# Fitting a nanobody to a MoaD/ThiS family protein

A site that mixes exposed nonpolar side chains with charged ones poses a chemical problem: burying hydrocarbon releases water favorably, but burying a charge or a backbone polar group is costly unless it finds a partner. The target here, a MoaD/ThiS family protein from Flavobacteriales, presented such a mixture across its strands, loops and a stretch of helix.

Target sequence: MPTKVLSFGMLSEITGSEFSVSAEDTKALESELFDRFPKLSEIKFAIAVNKKIVHEKTPLSQTDEIALMPPYSGG

Starting nanobody (VHH): EVQLVESGGGLVQAGGSLRLFCAASGFTDSGGFMAWLRQAPGKRREWVALIPGDGYEVYADSVKDRFTISRDNAKNTVSLQMNSLKPEDTAIYFCAREQSPTRLLWGQGTQVTVSS

Backbone model:
Amino acid sequence: MPTKVLSFGMLSEITGSEFSVSAEDTKALESELFDRFPKLSEIKFAIAVNKKIVHEKTPLSQTDEIALMPPYSGG
Amino acid sequence: EVQLVESGGGLVQAGGSLRLFCAASGFTDSGGFMAWLRQAPGKRREWVALIPGDGYEVYADSVKDRFTISRDNAKNTVSLQMNSLKPEDTAIYFCAREQSPTRLLWGQGTQVTVSS
Repeated sequence: MPTKVLSFGMLSEITGSEFSVSAEDTKALESELFDRFPKLSEIKFAIAVNKKIVHEKTPLSQTDEIALMPPYSGG
Repeated sequence: EVQLVESGGGLVQAGGSLRLFCAASGFTDSGGFMAWLRQAPGKRREWVALIPGDGYEVYADSVKDRFTISRDNAKNTVSLQMNSLKPEDTAIYFCAREQSPTRLLWGQGTQVTVSS
């Protein structure tokens, strides 16, 4: 079942501001994203699950909220 | 001219609280996300919290459940309530606003110092 993803900043130009994924965890999510949007593999972005940035493999369910955080430009 | 002005910083003891405010002026568009970032001495600037115009807010892991971001679209302001402050939270805090998907604007920053 699809899980909703919100993309912010420059990421939304690549993915659209809102879309769905079927991945079961954040590592599968990265694979699905890179397959569907190859330009994302060239960008350092952060994944948030349920309003919290995560750094490790995190299980996902269809009720989870996923956000892709844009790279901040240091200037 | 578009400007972002932060306020509310200061010196506080560990365990204390502060509330930061940011006023945006000169904007003709109300739709972009607003955010807080911070830069500690000798460290790179990092995301603290982000709040879209529509949708849900997001927090850095290190501040989740201690900080709360909120915005007032009518006044074009964003605030950051910071509770249970730690010395590690010592940094210059910057307000930021998305002007376009490729352009993030931010202000001069406000200093927060948390003493042990």

All complexes were computer models, and all outcomes were predicted from them rather than measured. Numbering runs sequentially along each chain, without an antibody scheme.

In the starting model, the binder's CDR2 covered target strand residues L6, F8, A48, A67 and M69. Framework residues met target K51, K52 and the tail around Y72, while CDR3 reached target M10 and E13. Each round was compared with the baseline, the best design up to that point.

## Round 1: Y56K/Y59G

Y56K/Y59G had a negative predicted effect, so the starting design remained the baseline. Binder Y56 had touched target L6, K51, E65 and A67, while binder Y59 made backbone hydrogen bonds with target K51 and I53. The variant could not be placed reliably. Lysine may have been repelled by target K51, or glycine may have loosened the paired backbone.

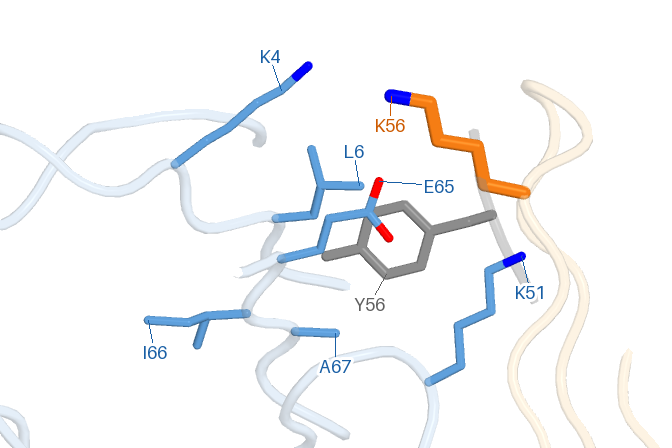
Y56K is overlaid on the earlier pose near target L6, K51 and E65, with the old side chain gray, the new one orange and target residues blue. Here and below, any dashes link polar atoms that lie close in one sampled model; the discussion ignores those that don't recur across predictions.

## Round 2: F33L/T102S

The predicted effect of F33L/T102S was negative, and neither mutation was kept. Binder F33 had rested against target F8, whereas binder T102 only grazed target E13. No dependable arrangement emerged for the variant. Losing an aromatic pairing was a plausible cost, although F33L was never tested alone.

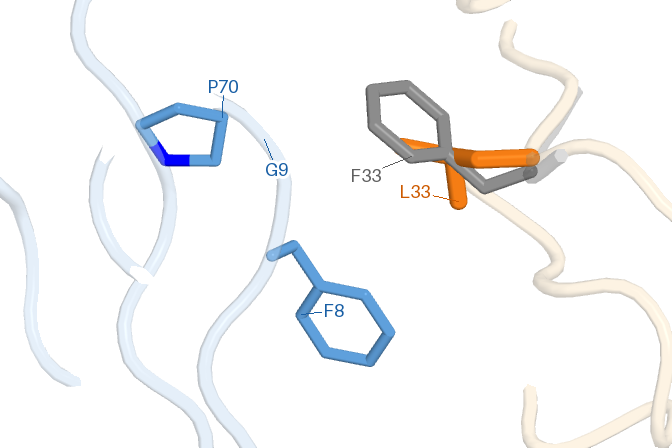
F33L is superimposed on the earlier pose beside target F8, G9 and P70.

## Round 3: P52S/Y56F

P52S/Y56F produced a large positive predicted effect and became the baseline. Binder S52 kept proline's contact with target F8. Binder F56 still met target L6, E65 and A67 and gained F8, giving up tyrosine's contact with K51 and its hydrogen bond to the I66 backbone. Nearby, binder V58 reached target I53, and binder E57 lost its salt bridge to target K51.

Removing the hydroxyl may have let the ring settle onto the nonpolar patch, outweighing the lost polar bonds. Replacing proline could also have relaxed CDR2, so the credit belonged to the pair.

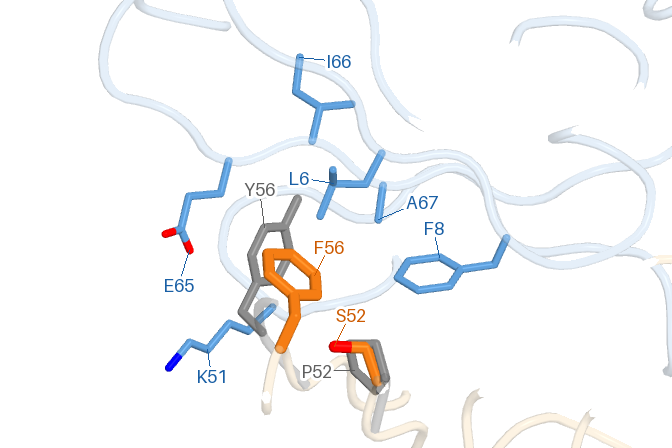
Y56F and P52S are shown with target L6, F8, K51, E65, I66 and A67.

## Round 4: F56W/E98D

For F56W/E98D, the predicted effect was strongly negative, leaving the baseline unchanged. Binder F56 had occupied the patch around target L6 and F8, and binder E98 had hydrogen-bonded to the target G9 backbone. The new contacts were uncertain. Tryptophan might have been too bulky, or aspartate, one methylene shorter than glutamate, might have fallen short of its partner.

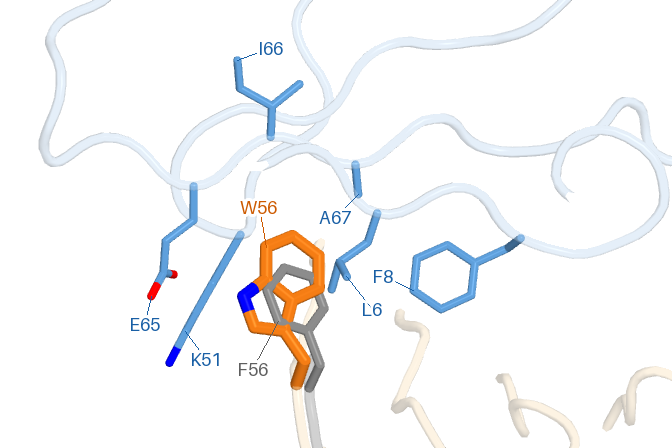
F56W appears among target L6, F8, E65 and A67.

## Round 5: L50Y/L104S

L50Y/L104S was set aside after a strongly negative predicted effect. Binder L50 had lain against target F8 and M69, and binder L104 against target Y72. Without a trustworthy model of the variant, two explanations stayed open: tyrosine could have crowded the strand surface, and small, polar serine could have left the Y72 ring poorly covered.

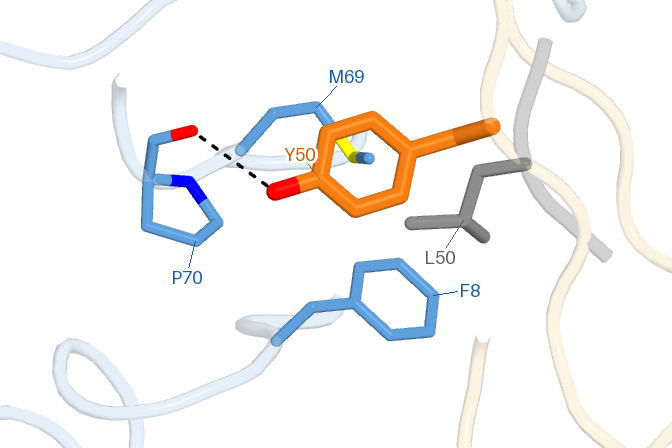
L50Y is drawn beside target F8, M69 and P70.

## Round 6: Y59F/P101Y

With Y59F/P101Y came a large negative predicted effect, and the baseline stood. Binder F59 preserved the backbone bonds to target K51 and I53. Binder Y101 retained the backbone bond to target M10 and the contact with E13, adding G9 and S12. These contacts did not explain the decline, though proline's rigidity may have helped to shape CDR3.

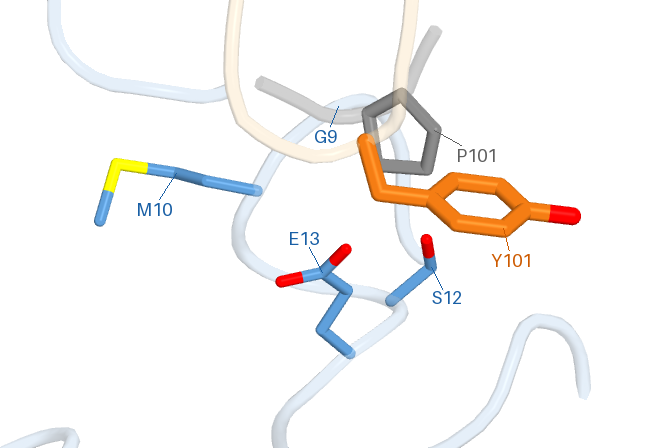
P101Y is shown against target G9, M10, S12 and E13.

## Round 7: F33M/F56W

The predicted effect of F33M/F56W was strongly negative, and the pair was dropped. In the baseline, binder F33 touched both target F8 and Y72, while binder F56 also met F8. Modelling left the variant's position unresolved. Tryptophan at 56 had again accompanied a steep decline, consistent with a size limit, but flexible methionine might also have replaced a flat ring poorly.

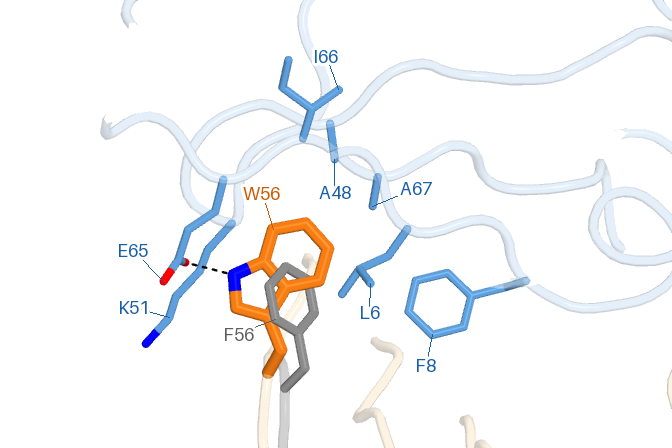
F56W is pictured with target L6, F8, A48 and A67.

## Round 8: L50A/S52R

L50A/S52R gave a negative predicted effect and was not carried forward. Binder A50 still touched target F8 but no longer reached M69. Binder R52 contacted target L6 and F8 and hydrogen-bonded to the backbones of S7 and S17. Binder F33 also gained target G9 and P70, and binder V58 gained target F8.

However, binder W47 lost its packing and hydrogen bond with target P70, and binder P101 lost its backbone bond to target M10. The new interactions apparently did not compensate for those given up.

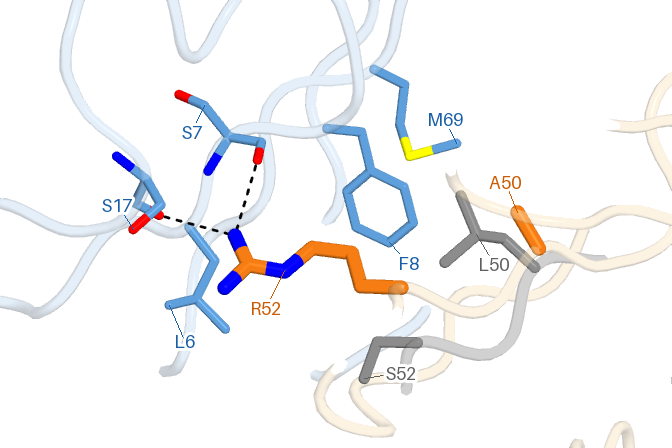
S52R and L50A appear with target L6, S7, F8, S17 and M69.

## Round 9: F56Y/E98T

A large negative predicted effect followed F56Y/E98T, so the baseline was retained. Binder position 56 regained its hydroxyl beside the target's nonpolar patch, while the glutamate that had bonded to target G9 became a short, branched threonine. Either mutation could have disturbed the fit, but the modelled complex was too uncertain to show how.

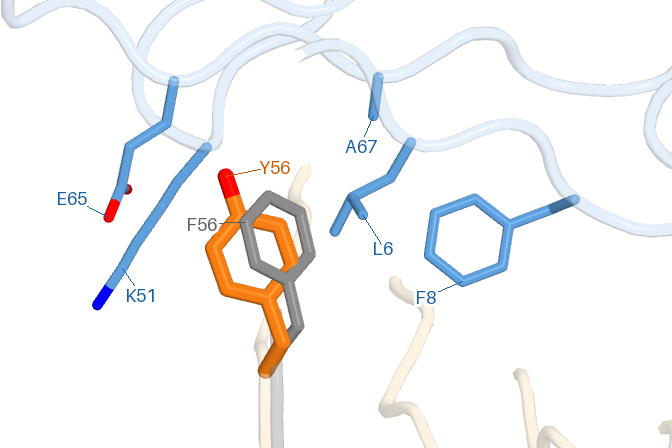
F56Y is laid onto the earlier pose near target L6, F8, K51 and E65.

## Round 10: Q99L/L104I

Q99L/L104I had a positive predicted effect, and both mutations joined the baseline. Binder position 99 made no consistent target contact as either glutamine or leucine, and binder I104 met target Y72 just as leucine had. The contacts therefore offered no clear explanation. Isoleucine's branching near the backbone might have improved the fit against the ring, or L99 might have influenced the conformation of CDR3.

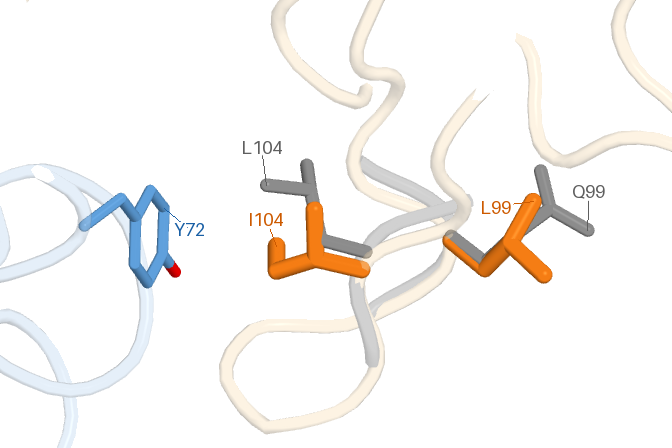
L104I and Q99L are displayed with target Y72.

## Round 11: F56Y/V58L

For F56Y/V58L, the predicted effect was strongly negative, and neither mutation was adopted. Binder Y56 gained target K51 but lost A67, and binder L58 likewise gained target K51 but lost A48. Farther away, binder F33 traded target Y72 for P70. Binder R44 and R45 lost their interactions with target G74, with R45 now touching Y72.

Small additions in CDR2 thus seemed to draw it away from the target's alanines and shift contacts across the interface.

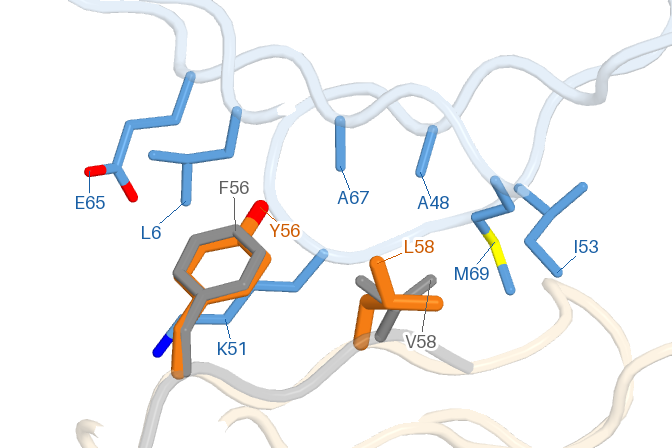
F56Y and V58L are shown among target A48, K51, I53, A67 and M69.

## Round 12: S52F/P101W

S52F/P101W was strongly negative in predicted effect and was discarded. Binder S52 had sat against target F8, and binder P101 against the helix at target M10 and E13. No convincing placement was found for the variant. Large aromatic groups may have overfilled either position, and the result echoed the decline seen with P101Y.

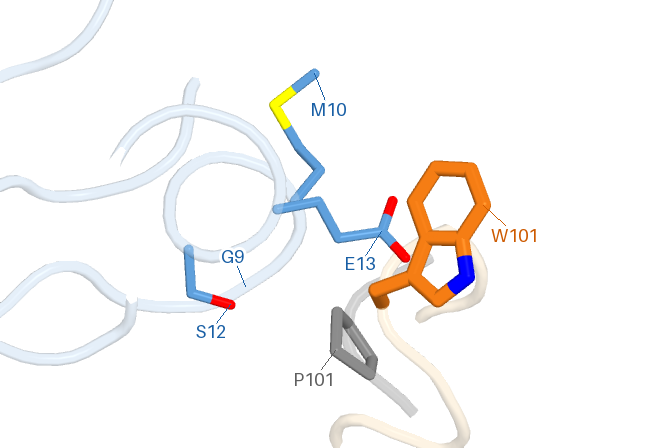
P101W is overlaid on the earlier pose beside target G9, M10, S12 and E13.

## Round 13: S52G/I104G

The baseline also stayed in place after S52G/I104G, whose predicted effect was large and negative. These mutations removed the binder side chains at positions that had touched target F8 and Y72. The resulting geometry was unclear, but glycine offers little packing surface and increases backbone freedom, which could have made both loops costlier to order.

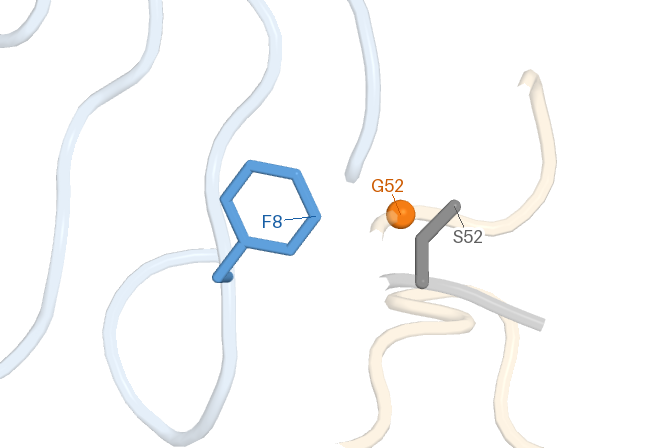
S52G is drawn next to target F8.

## Round 14: E98K/I104V

E98K/I104V brought a strongly negative predicted effect and was not kept. Binder E98 had bonded to the target G9 backbone, and binder I104 had leaned on target Y72. New contacts could not be assigned with confidence. Lysine's ammonium group cannot accept a hydrogen bond as a carboxylate does, and valine offers less surface than isoleucine, so both may have contributed.

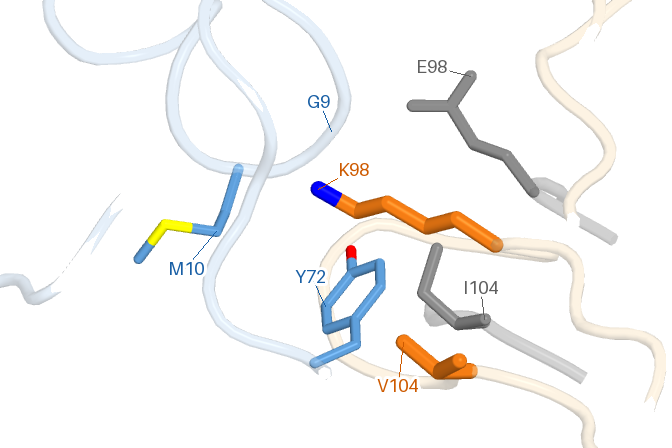
E98K and I104V are superimposed on the earlier pose with target G9, M10 and Y72.

## Round 15: V58W/I104Y

The predicted effect of V58W/I104Y was strongly negative, and the baseline held. Binder V58 had nestled among target A48, I53 and M69, with binder I104 beside target Y72. The variant lacked a reliable orientation. Crowding was a reasonable inference, since both aliphatic side chains had given way to much larger rings.

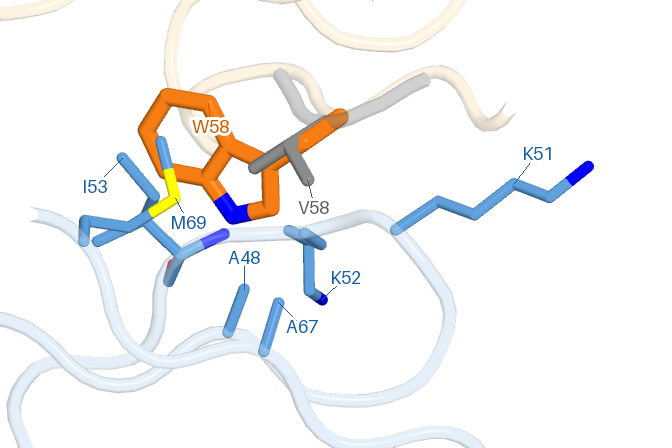
V58W is placed on the earlier pose among target A48, I53, A67 and M69.

## Round 16: E98N/P101V

E98N/P101V yielded a large negative predicted effect and was left behind. Binder E98 and P101 had tied CDR3 to the backbone of target G9 and M10. No well-defined complex showed what replaced those bonds. Asparagine lacks glutamate's reach and charge, and valine lacks proline's ring constraint, either of which might have unsettled the loop.

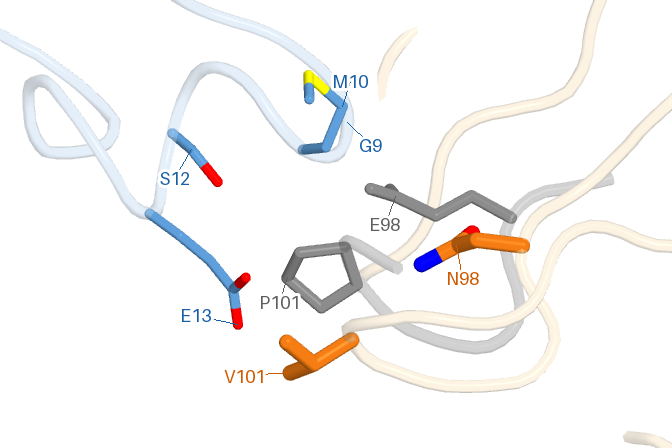
P101V and E98N are laid onto the earlier pose near target G9, M10, S12 and E13.

## The resulting design

The best design came from round 10 and carried P52S/Y56F/Q99L/L104I. Its predicted effect relative to the start was strongly positive, although confidence in the modelled interface was only moderate.

Final sequence: EVQLVESGGGLVQAGGSLRLFCAASGFTDSGGFMAWLRQAPGKRREWVALISGDGFEVYADSVKDRFTISRDNAKNTVSLQMNSLKPEDTAIYFCARELSPTRILWGQGTQVTVSS

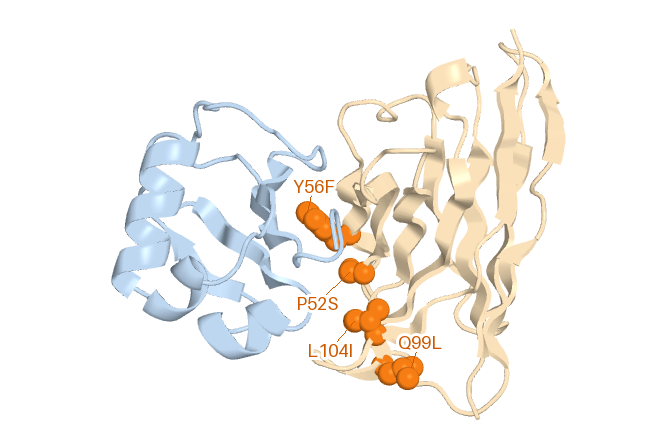
The whole final complex shows the target in pale blue and the binder in pale orange, with side chains that differ from the start as orange spheres.

## What this target wants from a binder

Because mutations always came in pairs, preferences at single positions remained inferences. Over the target's strands, the predictions favored closely fitted nonpolar side chains: binder F33, L50 and F56 around target F8, a small serine at binder 52, and compact V58 against target A48, I53 and M69.

At target Y72, the favored design used an aliphatic isoleucine at binder 104, alongside F33 and the unvaried framework residues L37, W47 and W106. Hydrogen bonds to the target backbone came from binder R45, W47, Y59, E98 and P101, and binder D61 formed a salt bridge with target K52.

The predictions favored keeping the long acidic side chain at binder 98 and proline at 101. They disfavored pairs that added a hydroxyl or bulk to F56, enlarged V58, removed the ring at 33, changed the size of 50, 52 or 104, or introduced glycine at the interface. Extra contacts alone did not ensure better predicted binding.